Target, a DUF1795 domain-containing protein from Actinomycetota: MPHRSFRWLACRLVPVPNPRKRAAVGLALLLAAGCGGGGGKAKERVVRGEGFTFAAPLGWMVDRRGGVIQVQNGTDLVSVTRYPLLRRFRPELWAKVVPELDRAASAVAKQQAGTVVDPQTVTVGGQRARRYDVRYDRAGRKLTERITFVLREKVEYLLLCRYDRGGPADVCELLLRSFRLAAA

Starting antibody Fv, numbered sequentially along each chain: VH: QVQLVQSGAEVKKPGASVKVSCKGSGYTFTLYKIHWVRQAPGQRLEWIGEIILFLGAAKYNQKFKGRVTLTVDISASTAYMELSSLRSEDTAVYYCARSNFGPLGGNVLDIWGQGTLVTVSS VL: DVVMTQSPLSLPVTPGEPASISCRSSQSLIFLDGKNFLNWYLQKPGQSPQLLIYGGSNRASGVPDRFSGSGSGTDFTLKISRVEAEDVGVYYCMQTVEYPHTFGQGTKVEIK

The two are predicted to dock like this:
């Protein structure tokens, strides 16, 4: 992957001509605390959704359709989908929910003629979440699609990101590190 | 093999409710969404809503303003659509159809039920 | 709502001749991963709709190769290279990029 697409170690929100560049390196890091830095070319922007935010590389195309937020550059893709649940999720339901999430990930893999790898429980946005990597081939490219389910109250958030297999997963790490839910 | 089988035709009066069932067989029912689509006589197809079966998450066409409720009985591999406060313009054939789960799946309706005629008359 | 407009609404054809159906959307159907969220269905007389084309141009399993889909964004075309008697029915395009998902008016293909 070209580093210009993934340079958030030095994130900036907008190409600001300069005025705070020397003093703003630390300040930009404070302003982008959820995204992992800013320092020139690999700037980040905050993308806002209904009850959540996340960071994405500055200059990537943001599109909002059908309750899905997409941020894309070439084959690299980030999306967040909000699904209102019919039943309230409570943390004590986790053991019952994990098999259902595992089945959902299998469905995604089957759609792609791919394989689910590395299922794991992680923390995202202060919530327990279930993460999967789906490996598949498309048009001669080897791809990984990272799928993360975050559940809180009556909402499920599907966090999706994709990158070339064997390349850096920086966009996925930025998404998961920066994802925040609004206060309940 | 892979099929969706719906409940039989219904005749209802205005103000009543109807609940149409859609039973899946020949595949793992919970790995797909179920959509509901209707067709009034001589009219185009109209999307009513969809349900993701493993957590019961649903989305609705706002035209129905909460008159529609989608549910599922996973143990029976059966999805349900309940439409309340029926009006004569709700007379239509109601279809269930499945699609792949996930945002990259494109909501492709690859298997359809046979349809259920609901007639609303005084 | 995304408005889907089909043309023509009625298409009488002679068996063995080509047919072409246009579908236009009020907004672009390109979205996630650069894909077109546009599908084509055929409803034969007395039957449920059946999938023909998905993603603008991909034939569904079991669909004869005389059917093809093309176009992108807002303008899509379904072509039948040589119409057969079994191809009669109403053809619908459907967008799935926005809620509610919406269908075109339908194009009735019939033998003249």
């Amino acid at each position: 992957m070209p580093h210009r697409s993934f340079r958030w170690l030095a994130c900036r929100l907008v190409p600001v001509p300069n005025p705070r560049k020397r003093a703003a390196v630390g300040l930009a890091l404070l302003l982008a605390a959820g995204c992992g830095g800013g320092g020139g070319k690999a700037k980040e922007r905050v993308v806002r959704g209904e009850g959540f935010t996340f960071a994405a590389p500055l200059g990537w195309m943001v599109d909002r359709r059908g309750g899905v937020i997409q941020v894309q550059n070439g084959t690299d893709l980030v999306s967040v989908t909000r699904y209102p649940l019919l039943r309230r999720f409570r943390p004590e339901l986790w053991a019952k929910v994990v098999p259902e999430l595992d089945r959902a990930a299998s469905a995604v893999a089957k759609q792609q003629a791919g394989t689910v790898v590395d299922p794991q429980t992680v923390t995202v946005g202060g919530q327990r979440a279930r993460r999967y990597d789906v490996r598949y081939d498309r048009a001669g490219r080897k791809l990984t699609e990272r799928i993360t389910f975050v559940l809180r109250e009556k909402v499920e958030y599907l966090l999706l990101c994709r990158y070339d297999r064997g390349g850096p997963a920086d966009v996925c790490e930025l998404l998961l590190r920066s994802f925040r839910l609004a206060a309940a | 093999q892979v099929q969706l089988v719906q409940s039989g035709a219904e005749v209802k009066k205005p103000g009543a409710s109807v609940k149409v069932s859609c039973k899946g067989s020949g595949y793992t029912f919970t790995l797909y969404k179920i959509h509901w689509v209707r067709q009034a006589p001589g009219q185009r197809l109209e999307w009513i809503g969809e349900i993701i079966l493993f957590l019961g998450a649903a989305k609705y066409n706002q035209k129905f303003k909460g008159r529609v409720t989608l549910t599922v009985d996973i143990s029976a591999s059966t999805a349900y659509m309940e439409l309340s406060s029926l009006r004569s313009e709700d007379t239509a054939v109601y279809y269930c159809a499945r699609s792949n789960f996930g945002p990259l799946g494109g909501n492709v309706l690859d298997i359809w039920g046979q349809g259920t005629l609901v007639t609303v008359s005084s | 709502d995304v408005v889907m407009t089909q043309s023509p609404l009625s298409l009488p054809v002679t068996p063995g001749e080509p047919a072409s159906i246009s579908c236009r959307s009020s907004q672009s159907l390109i979205f996630l991963d650069g894909k077109n969220f546009l599908n084509w269905y055929l409803q034969k007389p007395g039957q449920s709709p059946q999938l023909l084309i998905y993603g603008g141009s991909n034939r569904a399993s079991g669909v004869p190769d005389r059917f093809s889909g093309s176009g992108s964004g807002t303008d899509f075309t379904l072509k039948i290279s040589r119409v057969e008697a079994e191809d009669v029915g109403v053809y619908y395009c459907m967008q799935t990029v926005e809620y509610p998902h919406t269908f075109g008016q339908g194009t009735k293909v019939e033998i003249k």

All structures and outcomes here are computed predictions, not laboratory measurements.

## Trial 1: light D33Q

Light D33Q replaces an aspartate that makes a salt bridge with target R162 and a backbone hydrogen bond to target Q70. The mutation is predicted to reduce affinity, so the starting design remains the baseline. The variant has no reliable pose, possibly because a neutral amide cannot replace the charge pairing.

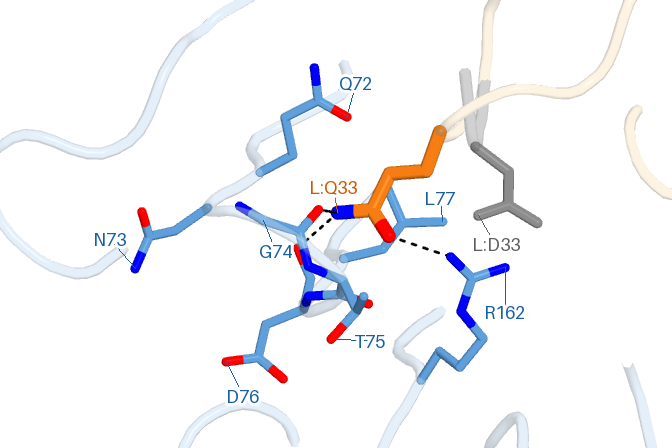
Light D33Q near target Q72, L77 and R162, with the old side chain gray, the new one orange and target residues blue. In every panel, a dashed line is a polar contact in that particular model; the description keeps to bonds found in a majority of the models.

## Trial 2: heavy F54V

Heavy F54V shrinks a side chain resting against E100 and A104 on a target helix. Predicted binding worsens, and the baseline stays. The model cannot place the variant confidently; valine may be too short to cover the helix as the ring does.

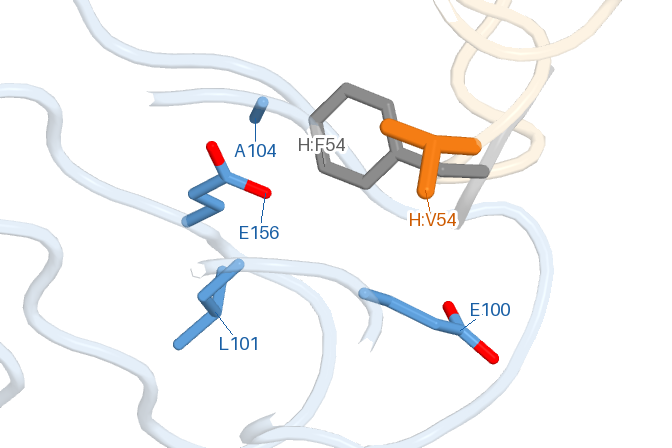
Heavy F54V, overlaid on the baseline pose, near target E100, L101 and A104.

## Trial 3: heavy Y32F

Heavy Y32F removes the hydroxyl from a residue that grazes target K110. Computed affinity barely moves, and tyrosine stays. Phenylalanine makes no consistent target contact, suggesting that the hydroxyl contributes little.

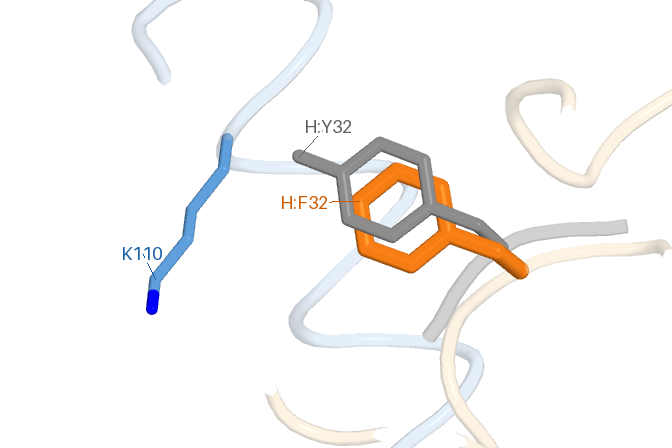
Heavy Y32F beside target K110.

## Trial 4: light S28Q

Light S28Q lengthens a residue whose backbone hydrogen-bonds to target R65. It is predicted to leave binding about the same and is not kept. The bond persists, probably because it does not depend on the side chain. Elsewhere, light D33 gains a salt bridge with target R138.

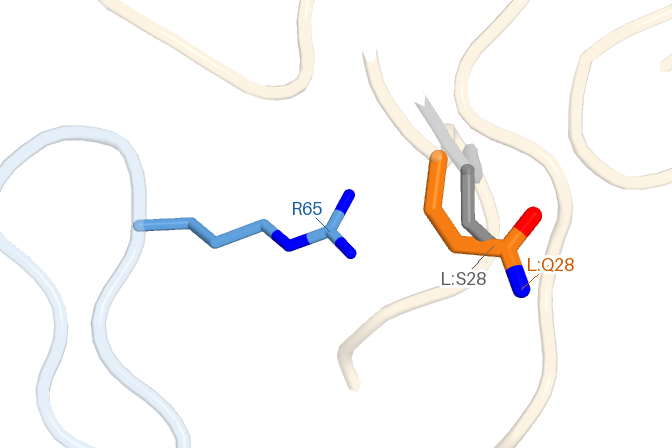
Light S28Q beside target R65.

## Trial 5: light F31A

Light F31A removes a ring lying across target D63, R65, V68 and Q70. The result is a large predicted loss of affinity, and the mutation is dropped. No dependable pose emerges. A methyl group presumably leaves bare the strand surface that phenylalanine covers.

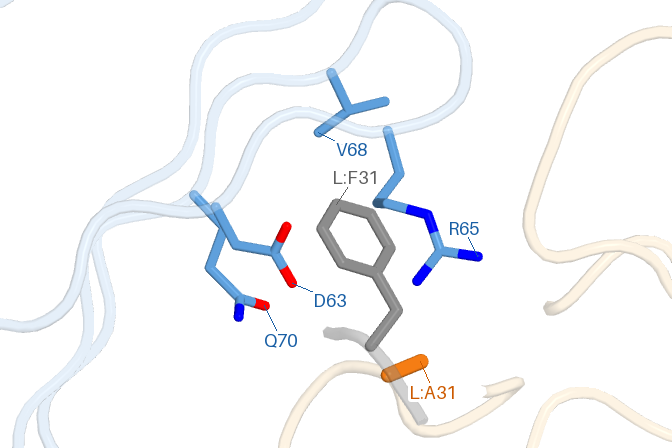
Light F31A, overlaid on the baseline pose, with target D63, R65, V68 and Q70.

## Trial 6: heavy G56E

Heavy G56E adds an acidic side chain to a residue paired with target L86 through a backbone hydrogen bond. Predicted binding improves, and this variant becomes the baseline.

The glutamate keeps that bond, leans against target L86 and forms a salt bridge with target R87. Either the added packing or the charge pairing could help. Light D33 also gains the bridge to target R138, although that brings no evident benefit in trial 4.

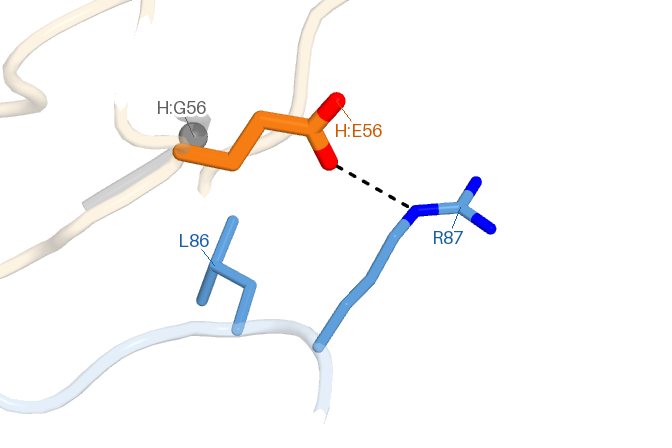
Heavy G56E with target L86 and R87.

## Trial 7: heavy I52L and light G34T

Heavy I52L reshapes a side chain touching target Y83, while light G34T replaces a glycine with no consistent target contact. Modelled affinity falls sharply, and neither is kept. The pose is too uncertain to show why. Shifted branching could spoil the fit against target Y83, or threonine could strain the light loop, but the effects cannot be separated.

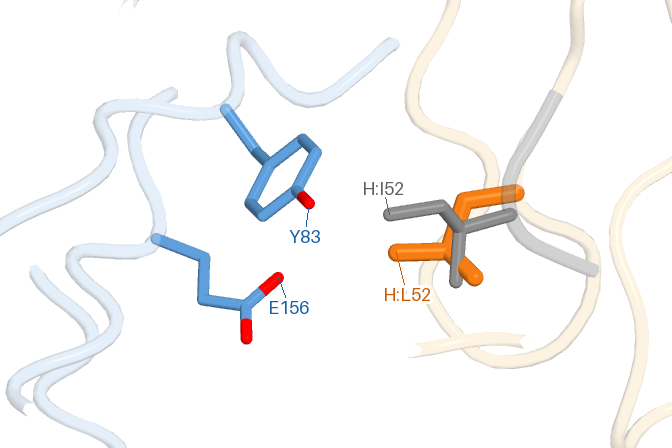
Heavy I52L near target Y83 and E156.

## Trial 8: light L32Y and light Y99R

Light L32Y enlarges a residue that touches target V68 and Q70 and makes a backbone hydrogen bond to the latter. Light Y99R replaces a ring resting on target G66. The pair is predicted to weaken binding greatly and is discarded.

Light Y32 now contacts target Q70, L77 and L160, giving up V68 and the hydrogen bond. Light R99 hydrogen-bonds to the backbone of target G66, and heavy K59 to that of target R82. The new contacts apparently fail to replace the original fit, though neither mutation can be blamed alone.

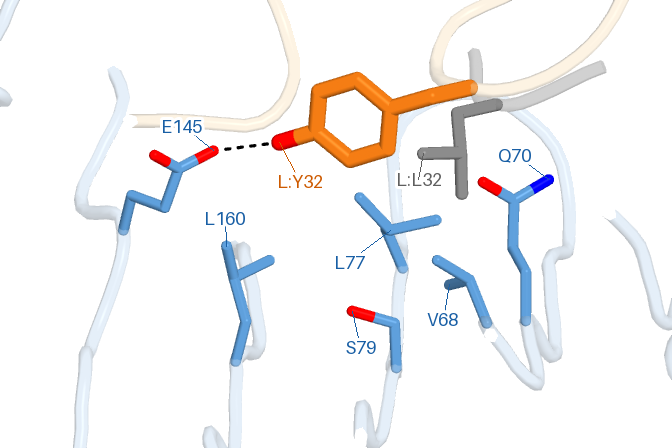
Light L32Y among target V68, Q70, L77 and L160.

## Trial 9: light D33N

Light D33N neutralizes the aspartate, which in this baseline bridges target R138 and R162 and bonds through its backbone to Q70. The change is modelled as strongly affinity-reducing, so aspartate stays. No trustworthy pose results. Because asparagine is nearly the same size, lost charge is the likely cause, consistent with light D33Q.

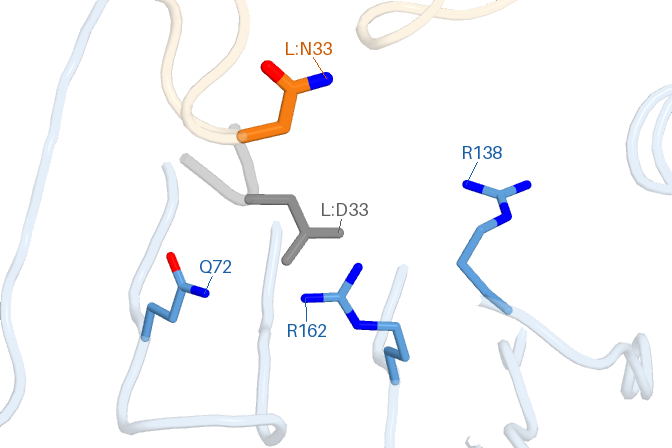
Light D33N near target Q72, R138 and R162.

## Trial 10: light D33Q and light V97R

Light D33Q removes the charge facing target R138 and R162, and light V97R replaces a valine lying against target R65. Predicted binding worsens greatly, and the baseline stands. The model settles on no clear pose. Charge loss at light 33 may suffice; repulsion between light R97 and target R65 is plausible but is not tested alone.

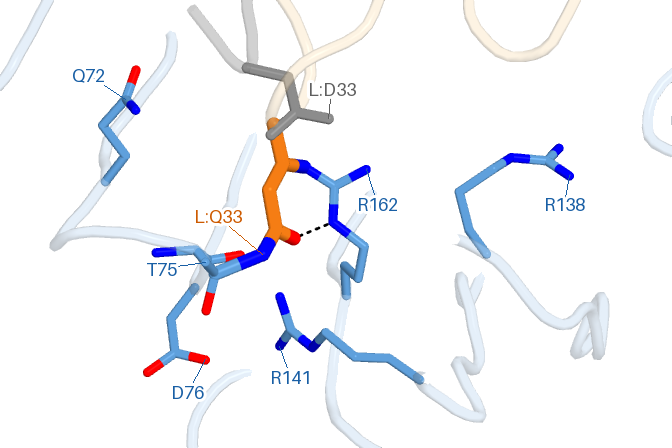
Light D33Q near target R138, R141 and R162.

## Trial 11: heavy L31A and heavy G102Y

Heavy L31A trims a leucine contacting target R103, A104 and A107. Heavy G102Y puts a ring on a CDR-H3 residue that only brushes target Y83. Computed affinity rises, and both mutations enter the baseline.

Heavy Y102 nestles against target V108, E145, I147 and L160 and hydrogen-bonds to E145. Heavy A31 scarcely reaches the helix, while heavy T30 gains a hydrogen bond to target E100. Tyrosine seems suited to this nonpolar patch with its one carboxylate, but the gain can be assigned only to the pair.

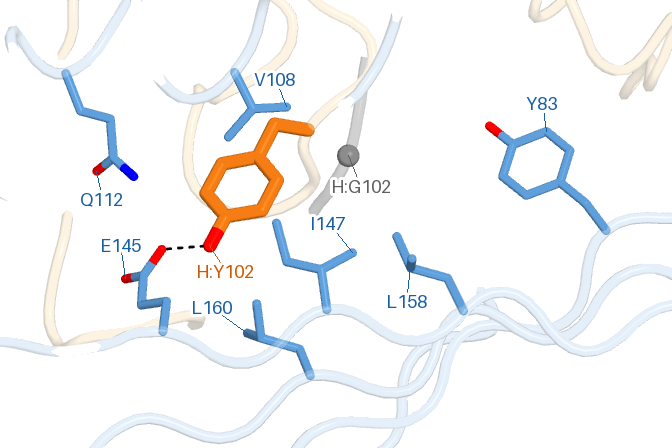
Heavy G102Y among target V108, E145, I147 and L160.

## Trial 12: light V97I

Light V97I adds one carbon to the side chain against target R65. It is predicted to leave binding essentially unchanged, and valine stays. Isoleucine touches the same arginine, and light L32 picks up a backbone hydrogen bond to target Q70. Either branched side chain appears adequate.

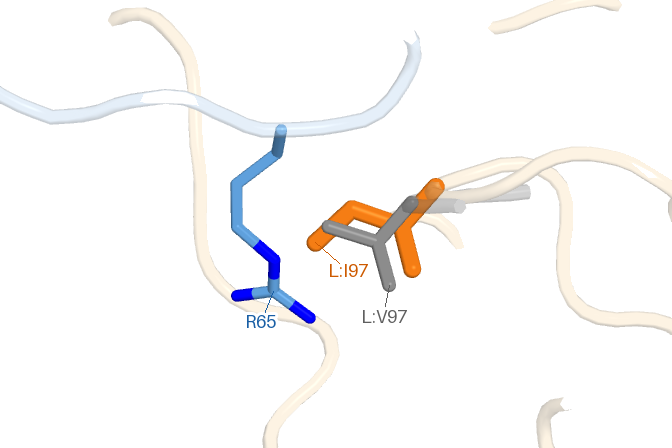
Light V97I beside target R65.

## Trial 13: heavy F101W

Heavy F101W enlarges a ring seated against target A104, V108 and F149. The mutation is predicted to enhance affinity and joins the baseline.

Tryptophan retains those contacts, reaches target L158 and hydrogen-bonds to the backbone of target A104. The indole probably fills the space between helix and strands more fully, while supplying an NH donor that phenylalanine lacks.

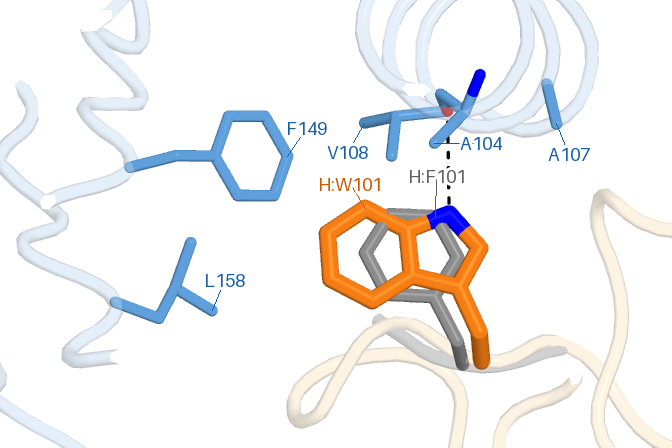
Heavy F101W among target A104, V108, F149 and L158.

## Trial 14: heavy L55F

Heavy L55F replaces a leucine touching target Y83, L85 and E156. Predicted binding holds, and leucine stays. The ring meets the same residues, suggesting that extra bulk is tolerated but adds little.

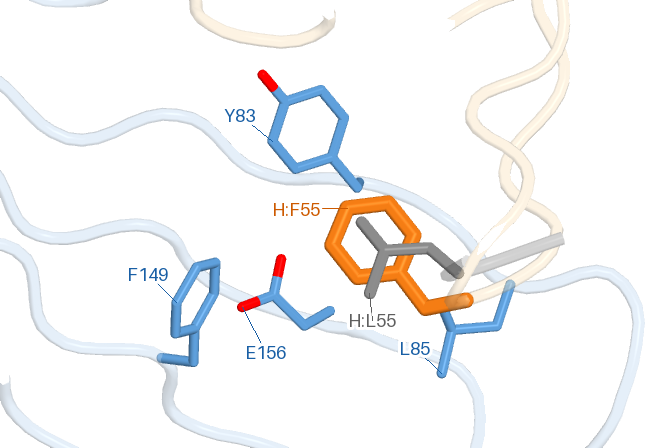
Heavy L55F with target Y83, L85 and E156.

## Trial 15: heavy E56T

Heavy E56T replaces the glutamate that bridges to target R87 and both touches and backbone-pairs with target L86. Modelled affinity stays about level, and the baseline keeps glutamate.

Threonine preserves both interactions with target L86 but loses the bridge. Heavy L55 trades target Y83 and L85 for L101, heavy A57 and A58 meet target L85 and L86 respectively, and light E98 loses its salt bridge with target R65. Packing at heavy 56 may matter more than charge, though these shifts blur the comparison.

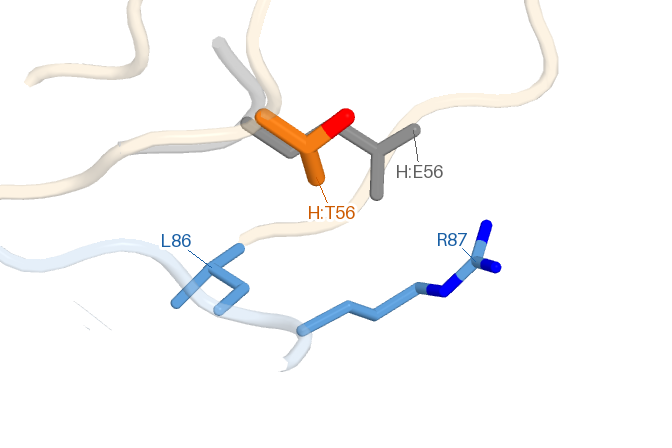
Heavy E56T with target L86 and R87.

## Trial 16: heavy A57G

Heavy A57G removes the methyl from a residue skimming target Y83 and P84. It is predicted to strengthen binding and is carried forward.

Glycine itself only grazes target Y83 through L86. However, heavy E50 gains a hydrogen bond to target Y83, heavy K59 settles against that ring, and heavy A58 meets target L86. Light Q27 loses its hydrogen bond and light E98 its salt bridge to target R65. Glycine's small size or flexibility may let CDR-H2 sit more snugly.

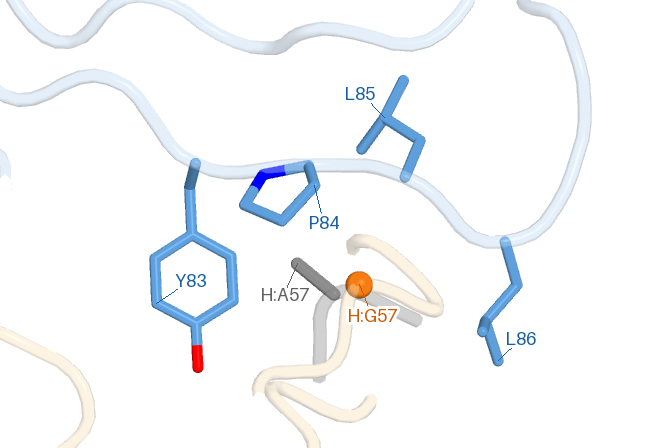
Heavy A57G alongside target Y83, P84, L85 and L86.

## Trial 17: light G56A and light V97I

Light G56A alters a residue with no persistent target contact, and light V97I enlarges the valine against target R65. The pair is predicted to be roughly affinity-neutral and is not adopted.

Light A56 still has no steady partner, and light I97 touches the same arginine, which likely explains the tie. Among backbone hydrogen bonds, light L32 gains one to target Q70 and light I30 loses one to target R65.

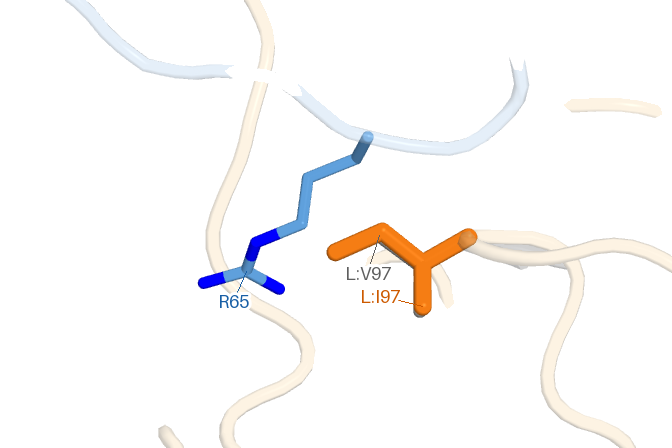
Light V97I next to target R65.

## Final design

The best design comes from trial 16 and is predicted to bind far better than the start. It carries heavy L31A, G56E, A57G, F101W and G102Y, with the light chain unchanged.

Final sequence: VH: QVQLVQSGAEVKKPGASVKVSCKGSGYTFTAYKIHWVRQAPGQRLEWIGEIILFLEGAKYNQKFKGRVTLTVDISASTAYMELSSLRSEDTAVYYCARSNWYPLGGNVLDIWGQGTLVTVSS VL: DVVMTQSPLSLPVTPGEPASISCRSSQSLIFLDGKNFLNWYLQKPGQSPQLLIYGGSNRASGVPDRFSGSGSGTDFTLKISRVEAEDVGVYYCMQTVEYPHTFGQGTKVEIK

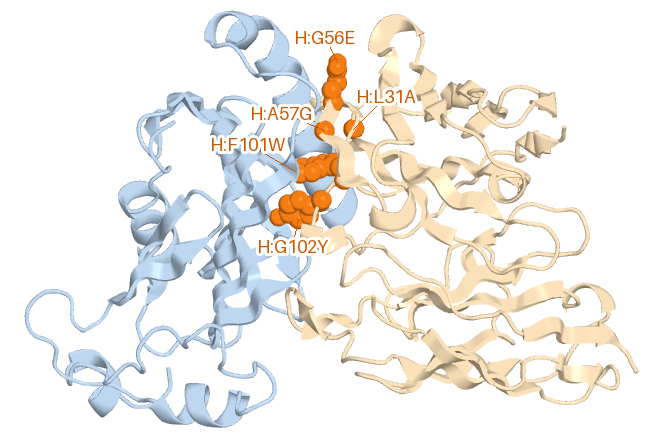
The final complex, with the target pale blue, the binder pale orange and side chains that differ from the start as orange spheres.

## What the target wants

The predictions favor large aromatics with hydrogen-bond donors in CDR-H3: heavy W101 against target A104, V108, F149 and L158, and heavy Y102, tested only alongside heavy L31A, reaching target E145. In CDR-H2 they favor backbone pairing with target P84 and L86, a heavy 56 side chain that touches target L86, and glycine at heavy 57. Heavy 54 does better with phenylalanine than valine, while heavy 55 accepts leucine or phenylalanine.

On the light chain, they favor the F31 ring across the target strands and the negative charge of D33 facing target R138 and R162. Valine or isoleucine serves at light 97. They argue against removing that ring or charge, and against two pairs whose individual effects remain unknown: heavy I52L with light G34T, and light L32Y with light Y99R.